Scientist: How does an antibody cover exposed aromatic and aliphatic side chains when charged residues lie right beside them? That is the problem at this largely helical site on the DUF3227 domain-containing protein from Ignisphaera aggregans.

The target is: MSSQWLREALDVIDSKVPGFSKFILKAMEKYRDKSSGEDDACLFIDVIRKFYGNEILDIVISLLNNNYREKFIDALNYCSR

The starting Fv is: VH: QVQLVQSGAEVKKPGSSVKVSCKASGGIFSDYVFSWVRQAPGQGLEWMGWIDVEDDLENYAQKFQGRVIITADESSNTAYMELNSLKSEDTAVYYCAKHRYDESDDDPSIANSVLDIWGQGTMVTVSS VL: DIVLTQTPLSLPVSLGDQASISCRSSQSIVSLERLNTVHWYLQKPGQSPKLLIYKTSNRASGVPDRFSGSGSGTDFTLKISRVEAEDLGVYFCSQWPLTPTLTFGAGTKLELK

Computed backbone of the complex, before any changes:
């Protein structure tokens, strides 16, 4: 995980949902091997969509504090095209 | 129209391993996600893990982490569950089940799926 | 991680009775109504489980309309308006927590008095 803010955001989510990040990080590692050059935030978003869907993505965002929520929303706009 | 046929009953000694197979017919095997669920005699259902065949990605219940290995072989359309270091409390019927996504979902995901097709079950007895 | 508590564990009935089975989830993080759904499975004697109700209230294909599901938050109910002999067996609720694992309740055995 190269993005410091993303690692910190995952820690926030884990404090509320123990074990959440463990699976997500494993899945991101697996998919990074298949796709070079993809931003960690975009990869995270893709993994959440695949396993939880868009409805859950909104819930994940709601678990973040304001600072990380804004960064994540910026990533959503950038990664969606 | 999808059918799941499992391998036959097995009797094992404590400390050994068992590998149960689940052969799928119908549909496109690489599109499937399979779960393994066990049921001890007179007890309820216990989820063990799932595998996404296309992505070759699996997840296990914490209780089985380190003892269970779930795999899939696209060439034979067969999913497998291997349980190691068997104990008497592992005596159970082991089911494979195929996930189904709600067709009305615009963005289907494994967390919104259900187990719609089940194999017939495989009895594994662990005794000394 | 989460626990699904089913009550009762055994429900003796006469044919034609109404039956009601409860499933309560220990998952209490946030009011996440979109996540707070359960699925119901029926296992008849000697058979594999079969899907009955998904997403709390949707009947699976071929399931008679005497079966209905309801609930929200942490409390969910399966009702059978008029029990028939083919409805006997063990009913399990299941749920996905935010960790991508699956949990089953302990089961409710619907049986004749």
């Amino acid at each position: 995980m190269s993005s410091q803010w993303l690692r910190e955001a995952l820690d926030v989510i884990d404090s509320k949902v123990p074990g959440f990040s463990k699976f997500i990080l494993k899945a991101m590692e697996k998919y990074r091997d298949k796709s070079s050059g993809e931003d960690d935030a975009c990869l995270f978003i893709d993994v959440i969509r695949k396993f939880y869907g868009n409805e859950i993505l909104d819930i994940v965002i709601s678990l973040l504090n304001n600072n990380y929520r804004e960064k994540f929303i910026d990533a959503l706009n950038y990664c969606s095209r | 129209q999808v059918q799941l046929v499992q391998s036959g009953a097995e009797v094992k000694k404590p400390g050994s391993s068992v590998k149960v197979s689940c052969k799928a017919s119908g549909g496109i095997f690489s599109d499937y996600v399979f779960s393994w669920v066990r049921q001890a005699p007179g007890q309820g259902l216990e989820w063990m893990g799932w595998i996404d065949v296309e992505d070759d990605l699996e997840n296990y219940a914490q209780k089985f982490q380190g003892r269970v290995i779930i795999t899939a072989d696209e060439s034979s359309n067969t999913a497998y569950m291997e349980l190691n270091s068997l104990k008497s409390e592992d005596t159970a019927v082991y089911y494979c089940a195929k996930h189904r996504y709600d067709e009305s979902d615009d963005d289907p995901s494994i967390a919104n799926s259900v187990l719609d097709i089940w194999g017939q079950g495989t009895m594994v007895t662990v005794s000394s | 991680d989460i626990v699904l508590t089913q009550t009762p564990l055994s429900l003796p009935v006469s044919l034609g009775d109404q039956a009601s089975i409860s499933c309560r989830s220990s998952q209490s993080i946030v009011s996440l109504e979109r996540l707070n759904t359960v699925h119901w499975y029926l296992q008849k004697p000697g058979q594999s489980p079969k899907l009955l109700i998904y997403k709390t209230s949707n009947r699976a294909s071929g399931v008679p309309d005497r079966f209905s599901g309801s609930g929200s938050g942490t409390d969910f109910t399966l009702k059978i308006s008029r029990v028939e002999a083919e409805d006997l067996g063990v009913y399990f609720c299941s749920q996905w927590p935010l960790t991508p694992t699956l949990t089953f309740g302990a089961g409710t055995k619907l049986e004749l008095k």

Colleague: Read every effect on binding here as a prediction, drawn from structures that are themselves computed. Numbering is sequential along each chain. Initially, CDR-H2 meets target Phe23, Phe51 and several lysines, CDR-H3 follows target Phe51 through Asn54, and the VL loops reach target Val17, Tyr52, Ile56 and Ile59. This Fv is our first baseline, meaning the best design so far.

Scientist: What happens with VH I110F and VL L35N?

Colleague: The pair is predicted to be neutral, so the baseline stays. VH Phe110 rests against target Phe51 as the isoleucine does, and adds a backbone hydrogen bond to it. VL Asn35 gives up the leucine's contacts with target Ile56 and Ile59. The gain and loss may offset each other.

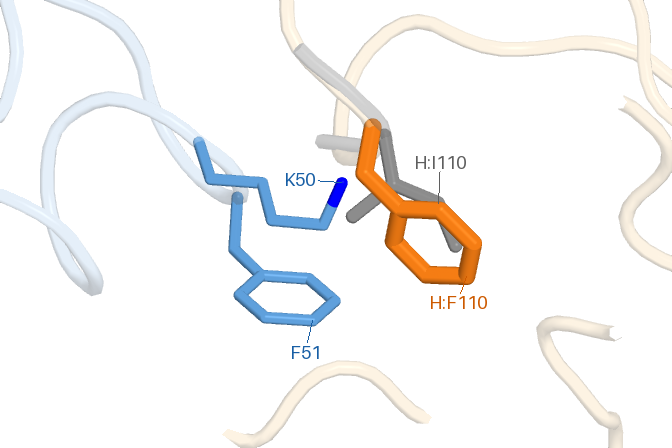
VH I110F beside target Lys50 and Phe51, with the old side chain gray, the new one orange and target residues blue. Each close-up shows one of several predicted models, with close polar atoms joined by dashes; the discussion ignores those that don't recur across predictions.

Scientist: And VH D56W with VL R34Y?

Colleague: The modelled interaction is about as strong, and neither mutation is kept. Salt bridges to target Lys30 and Asp58 disappear, while VH Trp56 retains the backbone hydrogen bond to Lys30 and VL Tyr34 still touches target Glu55. Those charge pairs seem dispensable.

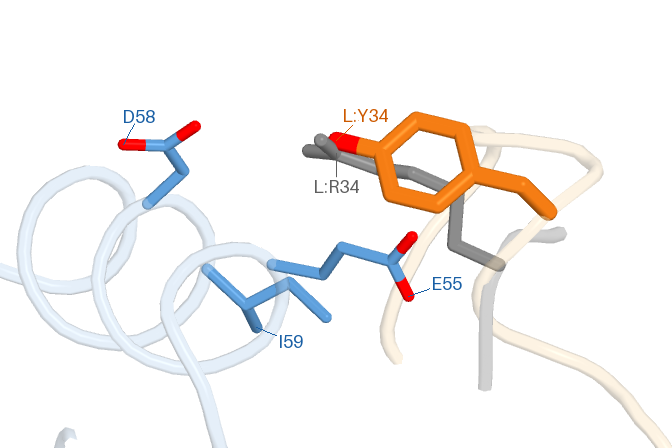
VL R34Y with target Glu55, Asp58 and Ile59.

Scientist: How does VH D107S fare alongside VL S31L?

Colleague: It is computed to make little difference, leaving the baseline unchanged. VL Leu31 makes new contacts with target Lys16, Val17, Ile59 and Leu63, but VH Ser107 loses the aspartate's hydrogen bonds to target Asn54. Added nonpolar contact may simply compensate for lost polar bonding.

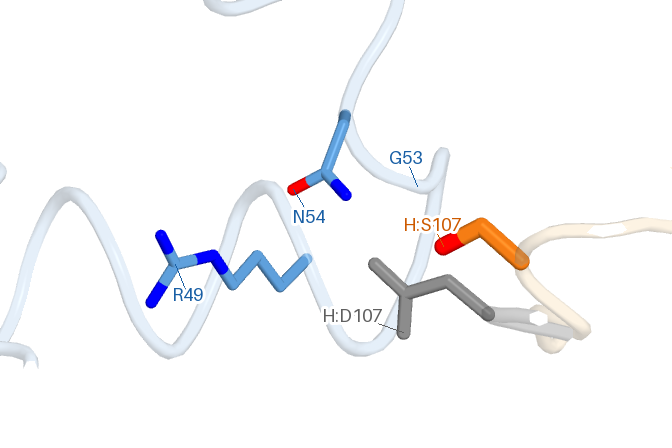
VH D107S near target Arg49, Gly53 and Asn54.

Scientist: What about VH L57F with VL I29D?

Colleague: This design is predicted to improve binding, and both mutations enter the baseline. VH Leu57 lies against target Phe23, Lys26, Ala27 and Phe51; phenylalanine keeps these neighbors and extends to Lys30 and Tyr31. A broad ring plausibly suits a surface built from aromatic rings and lysine methylenes. VL Ile29 only grazes target Lys16 and Val17, and its replacement has no persistent contact in this model, though the two effects cannot be separated.

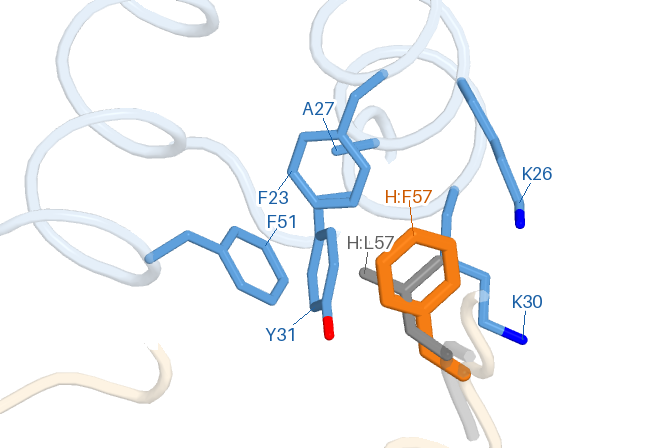
VH L57F among target Phe23, Lys26, Ala27, Lys30, Tyr31 and Phe51.

Scientist: What does VH D52W/F57E do?

Colleague: It is computed to be strongly unfavorable and is dropped. VH Trp52 replaces a salt bridge to target Lys50 with packing against Lys50 and Phe51. VH Glu57 pairs with target Lys30, but of the ring's packing partners it retains only Phe51. Putting a carboxylate on this largely nonpolar patch probably costs more than the new salt bridge returns, and the tryptophan may contribute too.

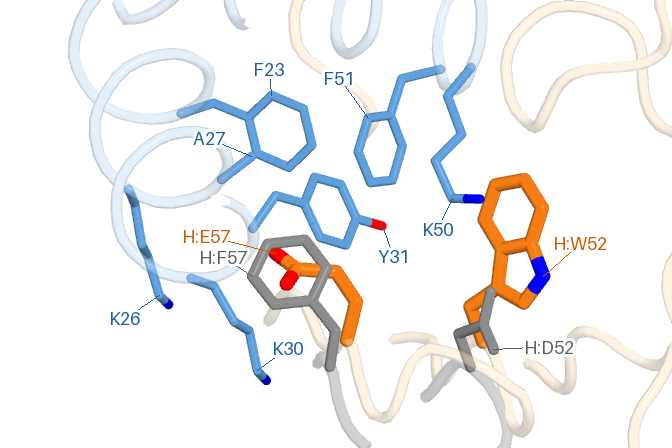
VH D52W/F57E with target residues including Phe23, Lys30, Lys50 and Phe51.

Scientist: And VH F57M/A111S?

Colleague: The modelled interaction gets weaker, so the baseline holds. VH Met57 covers most of the same patch but misses target Tyr31, and VH Asp55 loses its salt bridge to target Lys34. VH Ser111 adds a hydrogen bond to the backbone of target Phe51 without rescuing the pair. A flexible thioether may fill the patch less well than a ring.

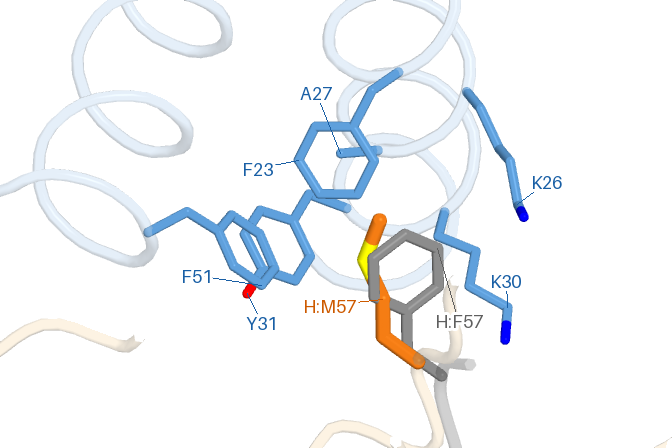
VH F57M with target residues including Phe23, Tyr31 and Phe51.

Scientist: What comes of VH D55N/D56R?

Colleague: It is predicted to impair binding and is set aside. VH Asp55 forms salt bridges with target Lys34 and Lys50, and hydrogen bonds with Lys30 and Tyr31. Asparagine keeps only the packing against Tyr31, which VH Phe57 no longer reaches. VH Arg56 preserves the backbone bond to target Lys30. Making this loop more positive probably suits the facing lysines poorly.

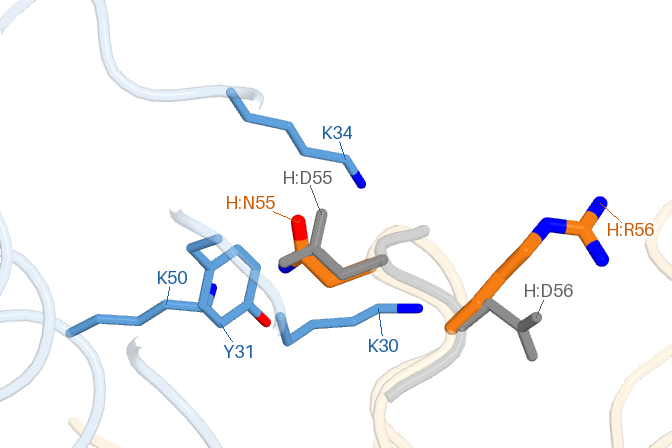
VH D55N/D56R facing target Lys30, Tyr31, Lys34 and Lys50.

Scientist: How about VH A111F with VL P100L?

Colleague: That pair is favored by the calculation, and both join the baseline. VL Leu100 keeps the proline's contacts with target Phe23 and Tyr52 and adds Phe51. VH Phe111, like the alanine, touches target Tyr52 and bonds backbone to backbone with Phe51. Larger nonpolar side chains plausibly cover this aromatic cluster more fully, although this design alone cannot apportion the gain.

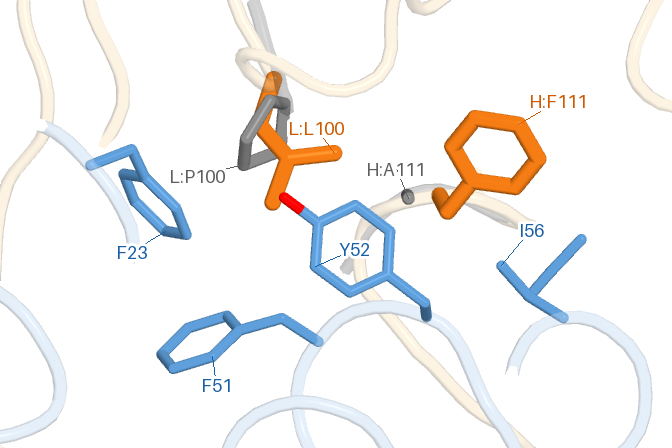
VL P100L and VH A111F around target Phe23, Phe51, Tyr52 and Ile56.

Scientist: What is the result for VH S104D with VL L102I?

Colleague: The prediction is neutral, and neither is adopted. Neither position holds a lasting target contact before or after. Elsewhere, VH Asp52 loses its salt bridge to target Lys50 at no evident cost.

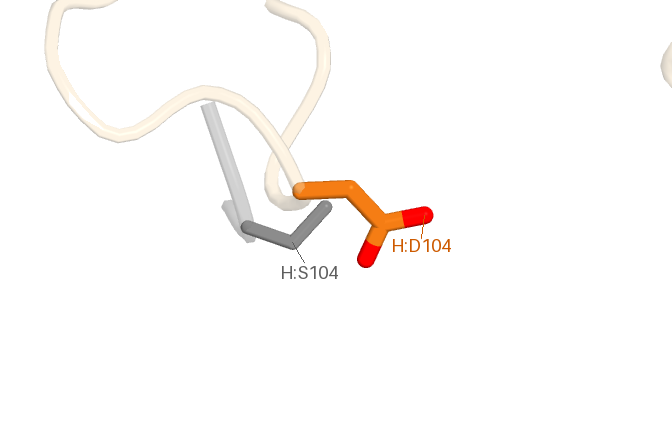
VH S104D, with no target residue near enough to draw.

Scientist: And VH S109A with VL L35F?

Colleague: Predicted binding hardly moves, so the baseline remains. VH Ala109 touches target Phe51 and Tyr52 just as serine does, suggesting that the hydroxyl is unnecessary. VL Phe35 keeps target Ile59 but loses Ile56, so a larger side chain does not always reach more neighbors.

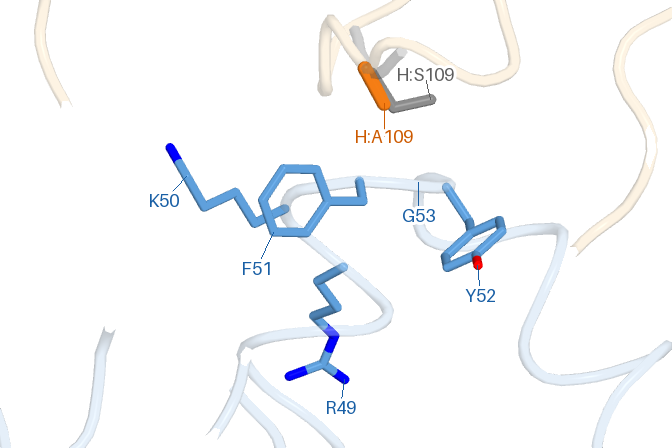
VH S109A beside target Arg49 through Gly53.

Scientist: What if those positions take VH S109G and VL L35D?

Colleague: This is also predicted to be neutral and is not retained. VH Gly109 only brushes target Lys50 and Phe51, and VL Asp35 leaves target Ile56 and Ile59. Neighbors may compensate, since VH Asn112 gains a hydrogen bond to the backbone of target Tyr52 and VL Leu32 reaches target Ile59.

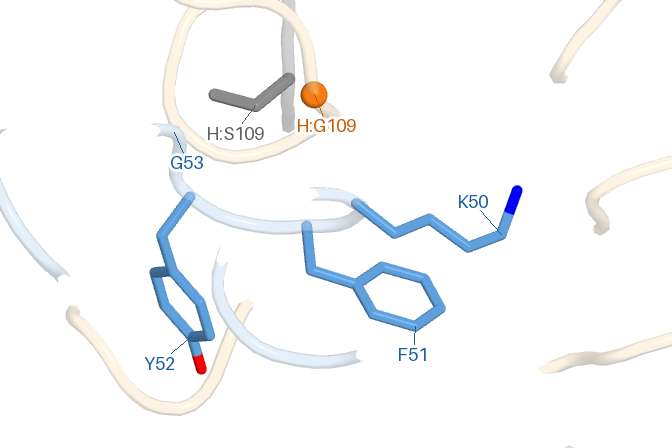
VH S109G beside target Lys50, Phe51, Tyr52 and Gly53.

Scientist: How does VH D56W do with VL R34V?

Colleague: The calculation has no real preference, and the baseline stands. VH Trp56 keeps the backbone hydrogen bond to target Lys30, which needs no particular side chain. VL Val34 touches target Ile59 as the arginine does. VH Phe57 loses target Tyr31, so that contact alone seems not to be decisive.

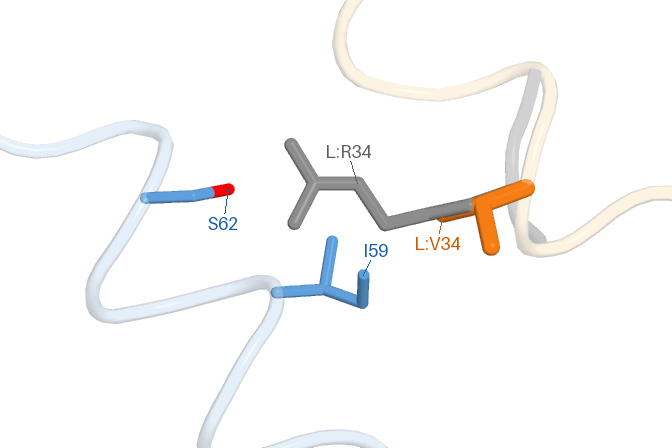
VL R34V near target Ile59 and Ser62.

Scientist: What about VL L32I/T99Y?

Colleague: It is predicted to be deleterious and is discarded. VL residue 32 shifts from target Lys16 to Val17, while VL Tyr99 stays on target Gly19. VL Asp29 loses a salt bridge to target Lys16 that is present in the current baseline, and VH Ser109 gains a hydrogen bond to the backbone of target Phe51. These mixed changes do not clearly explain the result.

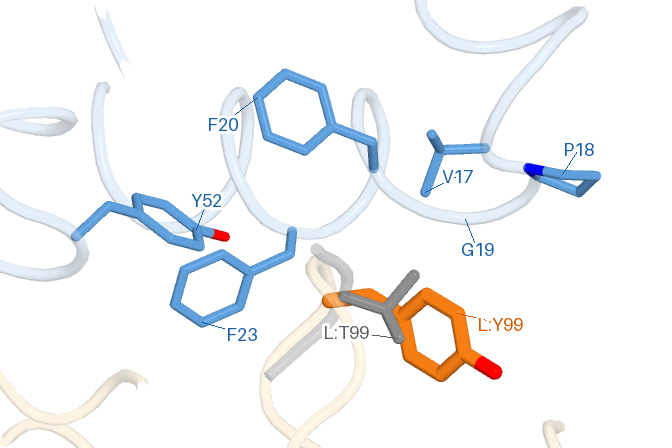
VL T99Y with target Val17 through Phe20, Phe23 and Tyr52.

Scientist: And VL T37Y/L100P?

Colleague: The calculation disfavors it, so the baseline is unchanged. Restoring VL Pro100 keeps target Phe23 but gives up Phe51 and Tyr52. Nearby, VL Leu98 loses target Phe20 and VL Thr99 loses target Gly19. VL residue 37 has no stable target contact in either form, which points toward the leucine mattering, though an indirect effect of the tyrosine remains possible.

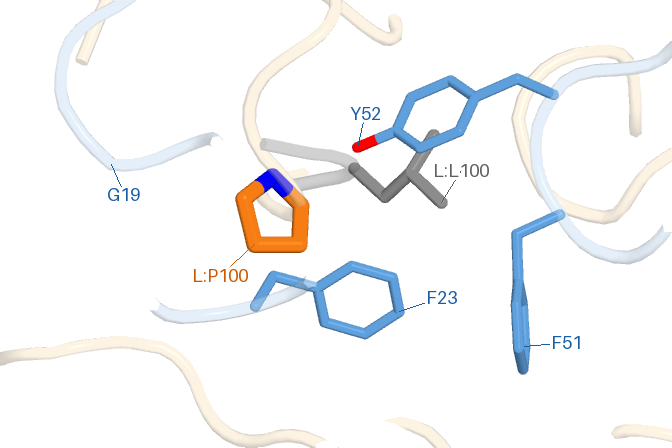
VL L100P with target Gly19, Phe23, Phe51 and Tyr52.

Scientist: What happens with VH D55S/N112S?

Colleague: The modelled interaction gets much weaker, and the pair is rejected. VH Ser55 still touches and hydrogen bonds to target Tyr31, but loses the salt bridges to Lys34 and Lys50 and the backbone bond to Lys30. VH Ser112 loses a glancing contact with target Tyr52. A new salt bridge from VH Glu54 to target Lys50 does not make up the deficit. Both designs lacking VH Asp55 suggest that its charge matters, although each carries another mutation.

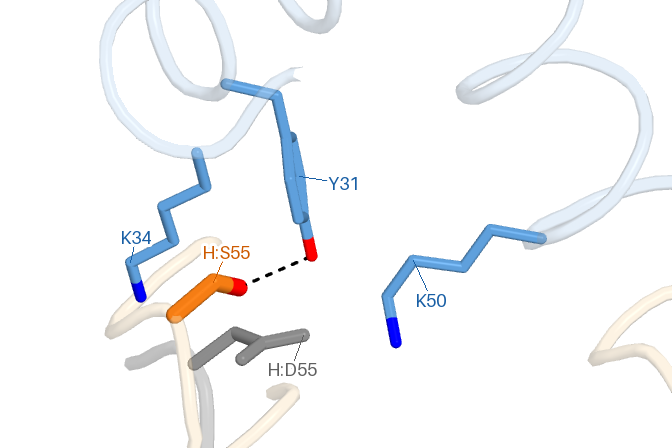
VH D55S facing target Tyr31, Lys34 and Lys50.

Scientist: How does VH D107S/F111Y compare?

Colleague: It is computed to be about level with the baseline, which stays. VH Ser107 loses the hydrogen bonds to target Asn54 and only skims Arg49. VH Tyr111 preserves the phenylalanine's contacts and adds target Ile56. Either ring appears to be accommodated.

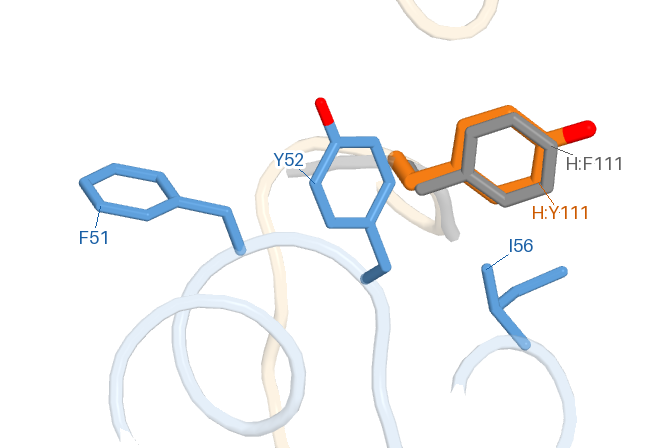
VH F111Y against target Phe51, Tyr52 and Ile56.

Scientist: What about VH D52N/S109Y?

Colleague: The modelled interaction is essentially unchanged, and neither is carried forward. VH Asn52 gives up the salt bridge to target Lys50. VH Tyr109 adds target Gly53 to the serine's contacts, while VH Asp107 loses that residue and its hydrogen bonds to target Asn54. The loop seems to trade one contact for another.

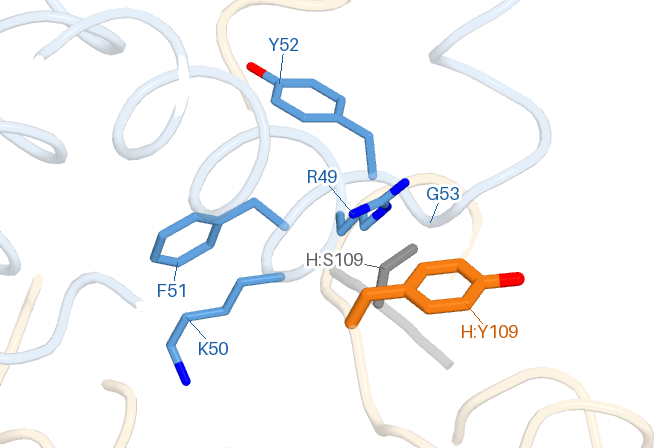
VH S109Y alongside target Arg49 through Gly53.

Scientist: And VH S109L with VL L100M?

Colleague: This design is predicted to be neutral, so the baseline holds. VL Met100 meets target Phe23, Phe51 and Tyr52 as leucine does, consistent with their similar size and nonpolar character. VH Leu109 gains target Gly53, again as VH Asp107 loses it.

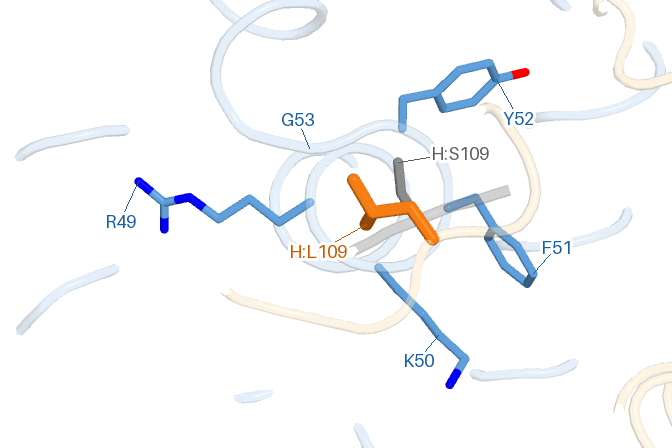
VH S109L next to target Arg49 through Gly53.

Scientist: Which design is best overall?

Colleague: The one carrying VH L57F/A111F and VL I29D/P100L. It is predicted to bind far better than the starting Fv, and its interface is modelled with confidence.

Its sequence is: VH: QVQLVQSGAEVKKPGSSVKVSCKASGGIFSDYVFSWVRQAPGQGLEWMGWIDVEDDFENYAQKFQGRVIITADESSNTAYMELNSLKSEDTAVYYCAKHRYDESDDDPSIFNSVLDIWGQGTMVTVSS VL: DIVLTQTPLSLPVSLGDQASISCRSSQSDVSLERLNTVHWYLQKPGQSPKLLIYKTSNRASGVPDRFSGSGSGTDFTLKISRVEAEDLGVYFCSQWPLTLTLTFGAGTKLELK

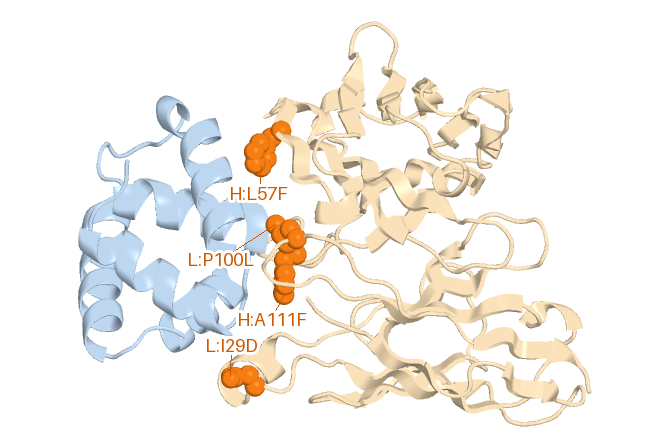
The whole final complex, with the target pale blue, the binder pale orange and side chains that differ from the start as orange spheres.

Scientist: So what does this target want from a binder?

Colleague: The predictions favor nonpolar coverage of target Phe23, Phe51 and Tyr52, with negative charge facing target Lys34 and Lys50. That means phenylalanine at VH 57, leucine or methionine at VL 100, and aspartate at VH 55. Phenylalanine or tyrosine fits at VH 111, where the backbone bonds to target Phe51. VH Trp50 and VL Leu98 also cover the cluster but are never varied, and VL Asp29 may help by pairing with target Lys16.

VH 107 and 109 and VL 34 and 35 appear tolerant, with no predicted gain from the substitutions there. The calculations argue against removing the charge at VH 55, placing glutamate or methionine at VH 57, restoring proline at VL 100, or introducing VL L32I/T99Y. Because the mutations come in pairs, each single-position preference remains an inference.